Side-chain replacements in a minibinder against a bacterial DUF2075 domain-containing protein

This site on a bacterial DUF2075 domain-containing protein presents two kinds of chemistry side by side. Aromatic rings and aliphatic side chains lie next to a patch rich in lysine and arginine, and much of the surface is loop. A small binder has to cover the nonpolar groups while leaving the charges and exposed backbone with partners or access to water.

The target sequence is: MRSFRSEKVSAFVKAVLDSDKAAARTLLREVAPRYPIAVTRDLGRARAWIRAHARGSERYGLVASSQAQRLKPHAIDVRVNVDPDQWFLNDRHDTRSSYYLEDAATEFQVQGLELDWVCVTWDADLRRHADSWRYQSFRGDAWTTIHKGDRKRYLLNAYRVLLTRARQGMIVFVPPGDPSDPTRAPSFYDDTYQYLIGFGIADV

The starting binder, 84 residues long, is: MSIKVLGEIEIEKFTVEIQYNTKRGLYGVKITDRKTGEFLVAAYNEEYGFFIAGRKVRPERKDEFMDLLLDHKKKLLKIIEELQ

Modelled complex:
Amino acid sequence: MRSFRSEKVSAFVKAVLDSDKAAARTLLREVAPRYPIAVTRDLGRARAWIRAHARGSERYGLVASSQAQRLKPHAIDVRVNVDPDQWFLNDRHDTRSSYYLEDAATEFQVQGLELDWVCVTWDADLRRHADSWRYQSFRGDAWTTIHKGDRKRYLLNAYRVLLTRARQGMIVFVPPGDPSDPTRAPSFYDDTYQYLIGFGIADV
Amino acid sequence: MSIKVLGEIEIEKFTVEIQYNTKRGLYGVKITDRKTGEFLVAAYNEEYGFFIAGRKVRPERKDEFMDLLLDHKKKLLKIIEELQ
């Protein structure tokens, strides 16, 4: 059952992902007074922001797309490992570790977690370019363009789940990239960052 | 927690197991390359469709497994609906 606040957050996220800039700006003004949202290029600041907002026994964690393949240089492990005889991976044990902001839960795994605050870690799998979304799949040493509609819908839906998961507020980490690493060129991330701050999201 | 295998079909070089996860109360599929043992598991969520629950594939084959899942989505959903 959705609350009025939850519906407004979901509408904001939908507008962001649909590239409806005017709706996103309007909805942000309605949401932000009661649901803190921030963006940062610095993971340390993201962790500090969450710890400053989380109170008492509130739960928090890192989340990322299951296709986010270039977050490891930031010491973020995306948890897609499987036991061949099971397809739950650490889902109950990982709930207890969410306080440490060490491992990222995927769009599937967050559905089994109750999270008050999240850091959404945004990789180059979904990126802005020329005022639209580009959809990328990492092929071991390079990103390649996704062309199939169902694949694009999966990826966009994964980010929708991640961005709507936290009950109390969220911070988005958009990596700065690394000019010396062709799999993490700053241009893969910069337009996404600019897109988000263009709505008026607090930059910390 | 237990995974129940409810059925199995073959599509191309892959074996696709239809599974029920009793812990999550969810149907899913496990797609395995019969030769290499590489696999992808996807869980079905009626609001959002299939989600990747886990995988063990070389990075360059990730798209191949995703394509098999999504290209056969309607067939797999029909089988799951018949089990409900």

All structures here are computed, and the binding effects estimated from them have not been tested by experiment. The binder meets the target with five strands and a helix. Each mutant is made from the working design, the best binder so far, and every replacement is on the binder.

The first mutant is V41Y, in strand 4, where valine rests against target W87. The predicted grip on the target loosens. Tyrosine keeps W87 and also reaches target P84, but binder Q19 loses its hydrogen bond to W87. The larger ring probably disturbs the fit around the tryptophan, and V41 stays.

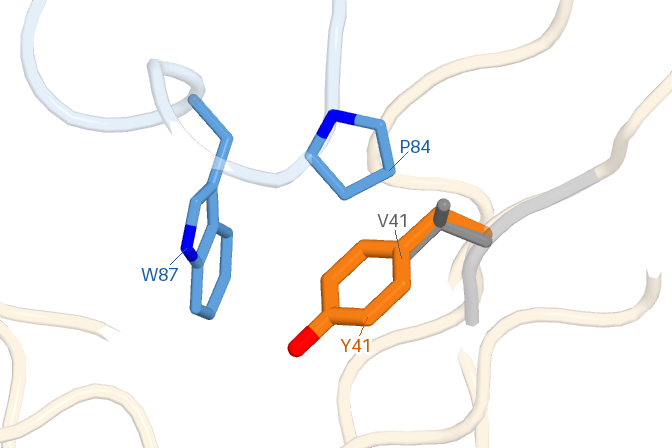
V41Y, with the old side chain in gray, the new one in orange, and target P84 and W87 in blue. In every panel, a dashed line is a polar contact in that particular model; the discussion ignores those that don't recur across predictions.

The next mutant combines N45Q, I52Y, G54Y and L70F. N45 in strand 4 hydrogen-bonds to target Q111. In strand 5, I52 holds target Y154 through packing and a backbone hydrogen bond, while G54 grazes target V80 and V82. L70 in the helix lies against target D150 and R151. The set is predicted to be very harmful to binding. No reliable bound arrangement emerges, so there are no new contacts to read. All four residues grow, which makes crowding plausible, but none can be singled out.

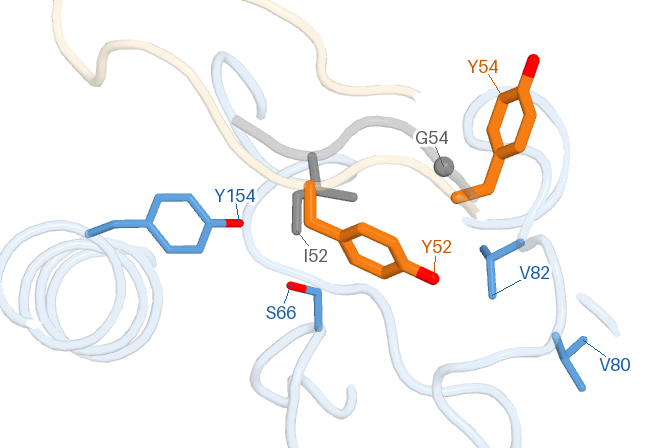
I52Y and G54Y with target S66, V80, V82 and Y154.

F51L replaces a strand 5 phenylalanine that touches target E107, F108, Q111, Y154 and V161. Carrying it, the binder is improved in predicted binding. Leucine keeps only E107 and F108 of those neighbors, so broader contact does not explain the gain. A smaller nonpolar side chain may simply settle more easily against these target helices. F51L enters the working design.

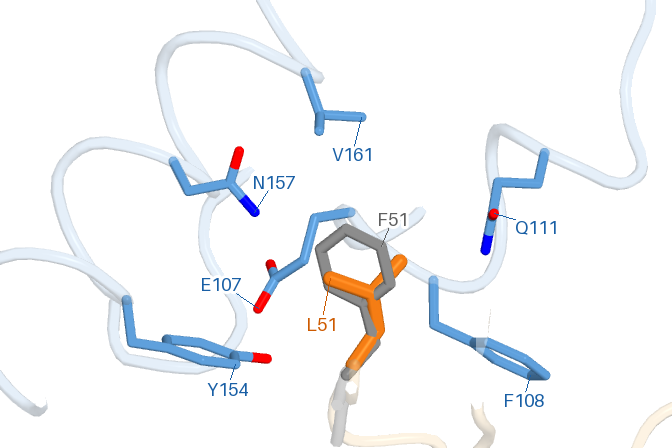
F51L with target E107, F108, Q111, Y154, N157 and V161.

L51Y comes paired with K62F. L51 touches target E107 and F108, and K62 in the helix hydrogen-bonds to target Q67 and S137, close to the like charge of target R151. What follows for computed binding is a large impairment. Tyrosine adds target V161, and phenylalanine leans on Q67 but cannot make the lysine's hydrogen bonds. Binder Q19 and N21 also lose contacts with target W87, suggesting that the disturbance spreads across the sheet. Neither replacement is kept.

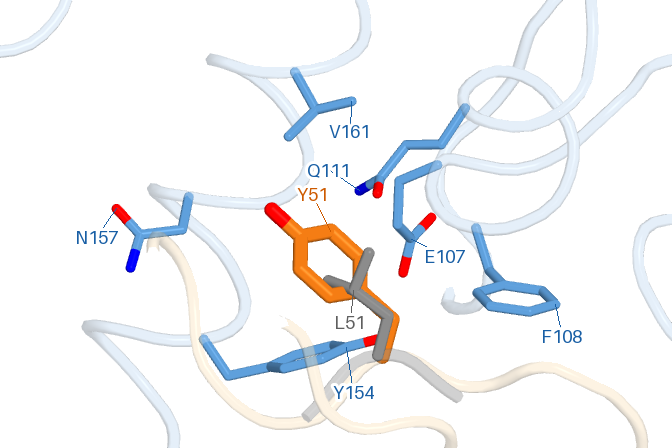
L51Y among target residues including E107, F108 and V161.

Another mutant carries L51F, I52E, R55K and D67V. L51 sits on target E107 and F108, and I52 on target Y154. R55 in strand 5 hydrogen-bonds to the backbone of target S66 and pairs its own backbone with target V80. D67 in the helix forms salt bridges with target K148 and R151. The modeled grip loosens sharply, and the binder has no dependable placement. Putting a charge on a packing surface and removing an acid from the basic patch are both plausible causes.

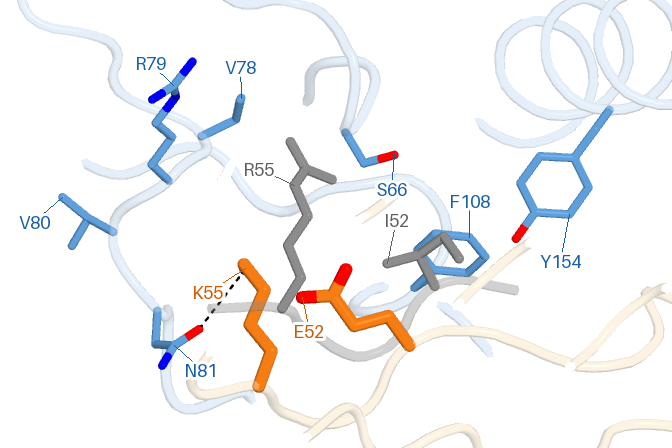
R55K and I52E with target residues including S66, V80 and Y154.

K30I and M66Y replace a strand 3 lysine lying on target P84 and a helix methionine lying on target R151 and Y154. The pair is expected to harm binding. I30 only brushes P84, and Y66 keeps R151 but not Y154. Binder I52 also loses both its packing and its hydrogen bond with Y154. Flexible methionine may suit this space better than a rigid ring, though its effect is not isolated.

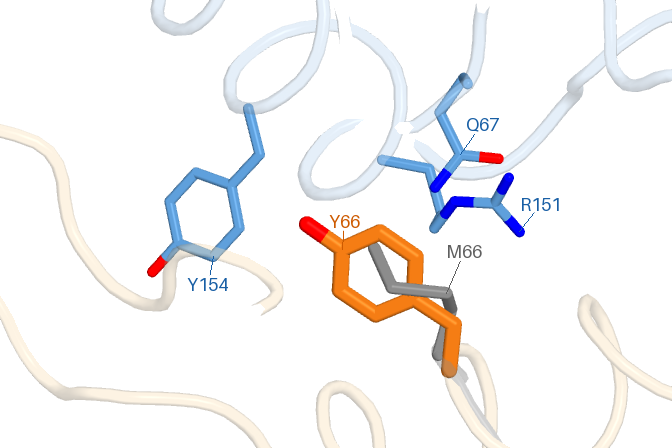
M66Y with target Q67, R151 and Y154.

Next come M1E, A43T, F50N and D71G. The terminal M1 touches target D85, A43 in strand 4 nestles against target W87 and F108, F50 in strand 5 grazes target Y154, and D71 in the helix pairs with target K148. Relative to the working design, this binder is impaired in predicted binding. It shifts on the target, with E1 and G71 making no lasting contact and N50 just reaching target N157. T43 keeps F108 and hydrogen-bonds to target Q111, but loses W87, as do binder I3 and Q19. Losing the tryptophan contacts and the salt bridge may both contribute.

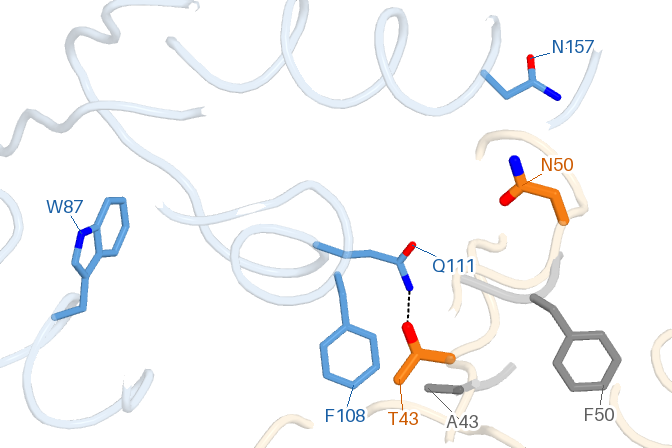
A43T and F50N with target W87, F108, Q111 and N157.

L26K, I52P, R55L and P59D are made together. L26 in strand 3 lightly touches target W87 and F108, I52 and R55 make backbone hydrogen bonds to target Y154 and V80, and P59 in the helix meets target G140. The computed result is a severe impairment. The binder moves, bringing P52 against target E107, F108, Y154, N157 and A158, L55 against F108, and D59 against target R79, while K26 has no steady partner. Both backbone bonds are gone. Proline lacks an amide hydrogen and fits strands poorly, so it may contribute to the displacement.

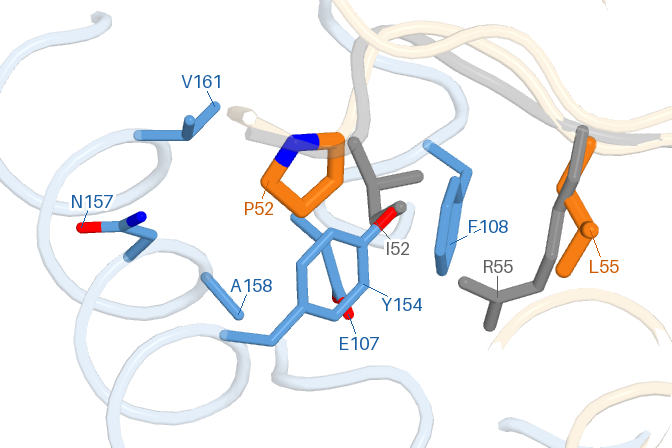
I52P and R55L, with the old binder laid onto the new pose, near target E107, F108, Y154, N157 and A158.

A43M and E60L replace the alanine against target W87 and F108 and a helix glutamate that skims target R139. The predicted grip becomes much looser. L60 now lies against R139, but M43 retains only F108, and binder Q19 and N21 lose contacts with W87. The longer side chain at 43 probably pushes the tryptophan away from the sheet.

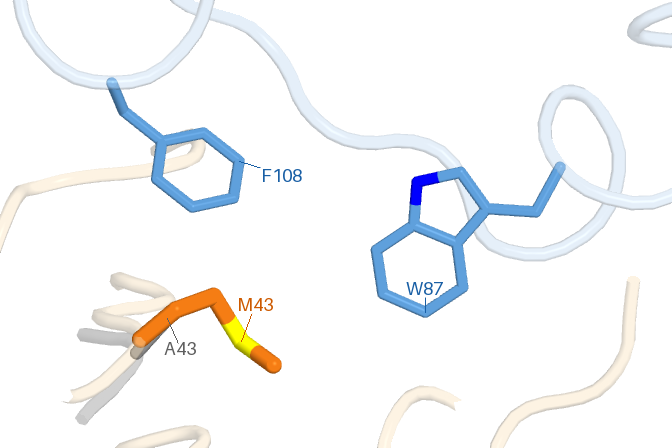
A43M with target W87 and F108.

R24Q and R55Y replace two arginines. R24, in a loop, touches target F88, while R55 engages target V80 and the backbone of target S66. The pair is predicted to benefit binding. Q24 keeps F88 and adds packing and a hydrogen bond to the backbone at target L89. Y55 preserves the V80 contacts and hydrogen-bonds to target Q69. Neutral hydrogen-bonding groups may match these loops better, although the credit cannot be divided. Both join F51L in the working design.

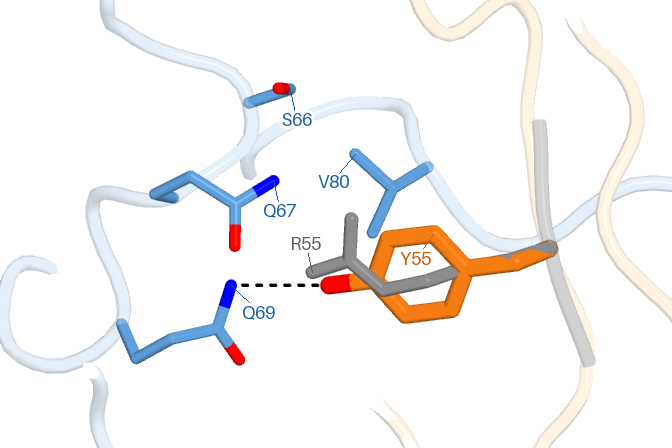
R55Y with target S66, Q67, Q69 and V80.

I52E and D67A replace the isoleucine on target Y154 and the aspartate bridging target K148 and R151. With them, the binder is greatly impaired in modeled binding, and no convincing complex forms. Net charge is unchanged, which suggests that the position of an acid matters: glutamate may be costly to bury beside Y154, and alanine offers the basic patch no counter-charge.

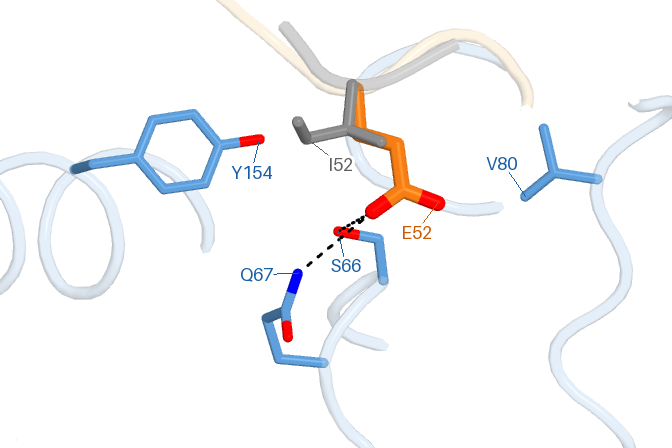
I52E with target S66, Q67, V80 and Y154.

The binder is next changed by M1S, P59S, K62R and K74D. M1 and K74 have no stable target contact at this stage, P59 touches target G140, and K62 packs and hydrogen-bonds with target Q67. What follows is an enhancement of predicted binding. S59 hydrogen-bonds to the backbone of target F138 and G140, and R62 to target Q69 and the F138 backbone. Binder Y55 also gains a bond to the backbone of target S66. S1 hardly reaches target D85 and D74 remains unengaged, so positions 59 and 62 are the likelier contributors, though neither is tested alone. All four are carried forward.

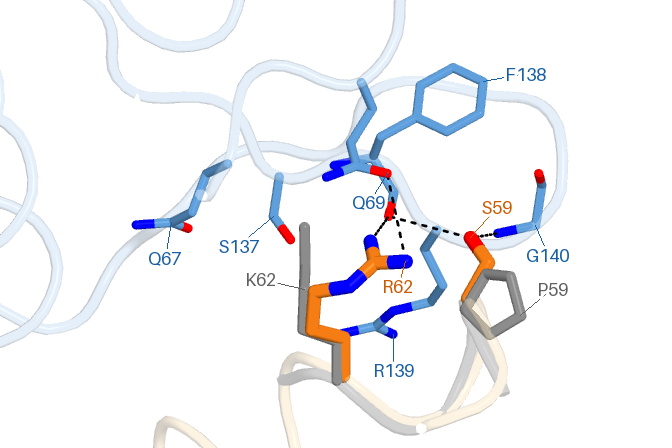
K62R and P59S with target Q67, Q69, S137, F138, R139 and G140.

L51Y is now made alone, replacing the leucine against target E107 and F108. The computed grip loosens greatly. Tyrosine keeps F108 but trades E107 for target Q111. Binder Y48 loses its backbone bond to target N157 and its contact with target V161, and binder N21 loses its bond to the backbone of target W87. Together with F51L, this suggests that an aromatic ring here fits at its neighbors' expense.

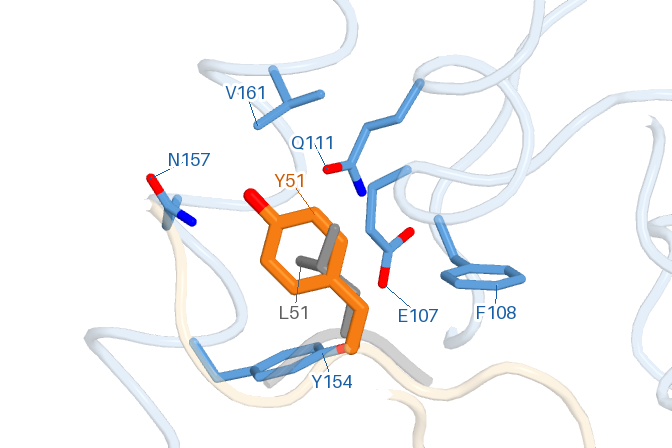
L51Y with target E107, F108, Q111, Y154, N157 and V161.

A43E puts an acid in place of the alanine against target W87 and F108. It is predicted to do substantial harm to binding. Glutamate touches only F108, and binder I3, Q19 and N21 all lose interactions with W87. Threonine and methionine here also lost W87, so size is the likely common problem, with the cost of burying a charge perhaps adding to it.

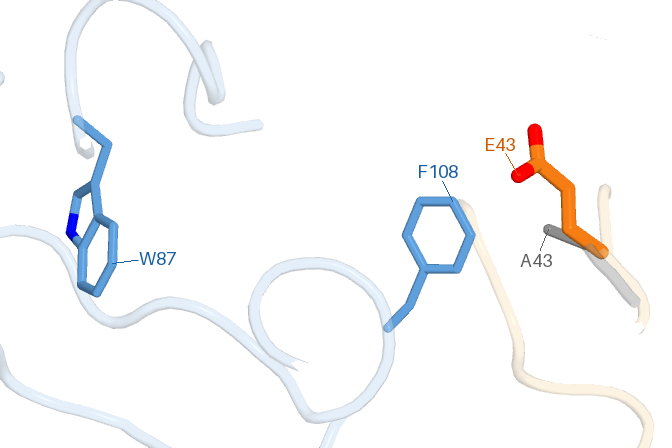
A43E with target W87 and F108.

E47D and L51M replace a loop glutamate paired with target R2 and the leucine on target E107 and F108. The binder is impaired in expected binding compared with the working design. Methionine keeps both neighbors, but D47 has no steady contact and binder Y48 loses its backbone bond to target N157. Aspartate, one methylene shorter, may be unable to reach R2, though a cost from methionine is also possible.

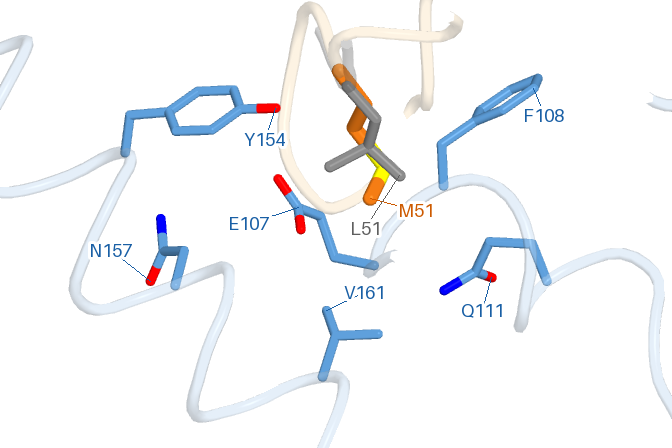
L51M with target E107, F108, Q111, Y154, N157 and V161.

E47Q, L51I, I52V and D63E each exchange a residue for a close relative. E47 pairs with target R2, L51 touches target E107 and F108, and I52 touches target S66 and Y154. D63 in the helix hydrogen-bonds to target S137 and bridges target R139 and R151. A large impairment of predicted binding follows. I51 and E63 keep their partners, but Q47 loses the salt bridge, V52 loses S66, and binder Y55 loses its bonds to target S66 and Q69. Several small losses may be adding up, and the working design stands.

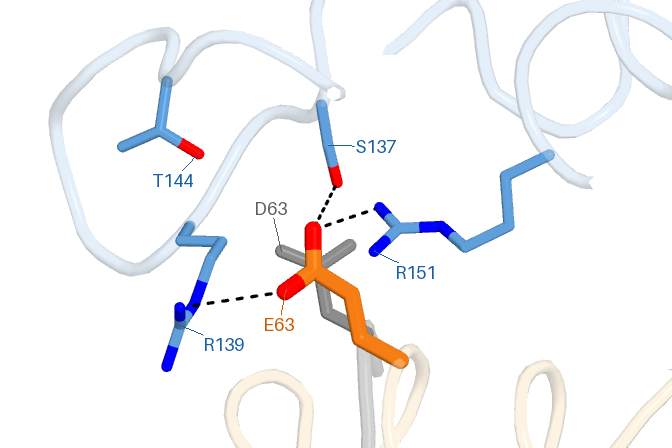
D63E with target S137, R139, T144 and R151.

The best design overall carries M1S, R24Q, F51L, R55Y, P59S, K62R and K74D. It is predicted to bind far better than the starting binder, and its interface is modeled with confidence.

Its sequence is: SSIKVLGEIEIEKFTVEIQYNTKQGLYGVKITDRKTGEFLVAAYNEEYGFLIAGYKVRSERRDEFMDLLLDHKDKLLKIIEELQ

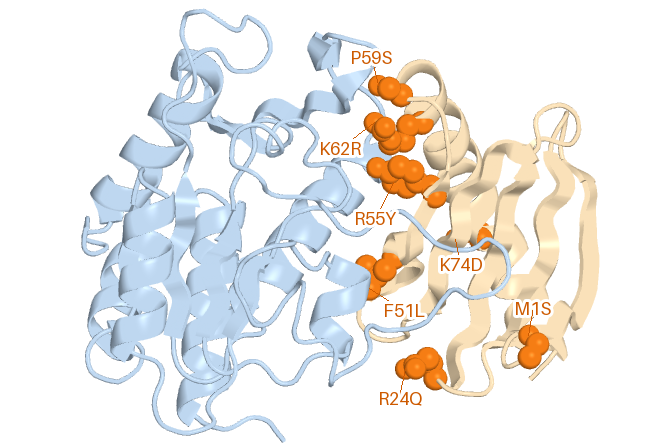
The whole final complex, with the target in pale blue, the binder in pale orange, and side chains that differ from the start as orange spheres.

The predictions favor a compact, nonpolar sheet face over target W87 and F108: valine at binder position 41, alanines at 43 and 53, and leucine at 51, with binder I3, Q19 and N21 also holding the tryptophan. Along strand 5 they favor isoleucine at 52 and tyrosine at 55, with backbone hydrogen bonds to target Y154 and V80 intact. Target loops are best met by hydrogen-bonding side chains such as binder Q24, S59 and R62. The basic patch of target R139, K148 and R151 is matched by binder D63, D67 and D71, with M66 and L70 packing alongside, while binder E47 reaches target R2.

The clearest things to avoid, from single replacements, are tyrosine at binder position 41, an aromatic ring at 51 and glutamate at 43. Combined replacements argue less firmly against other enlargements at 43, an acid, proline or tyrosine at 52, and shortening or removing the acids that form salt bridges. Across these models, a larger side chain is a poor trade when it costs the binder its hold on target W87 or Y154.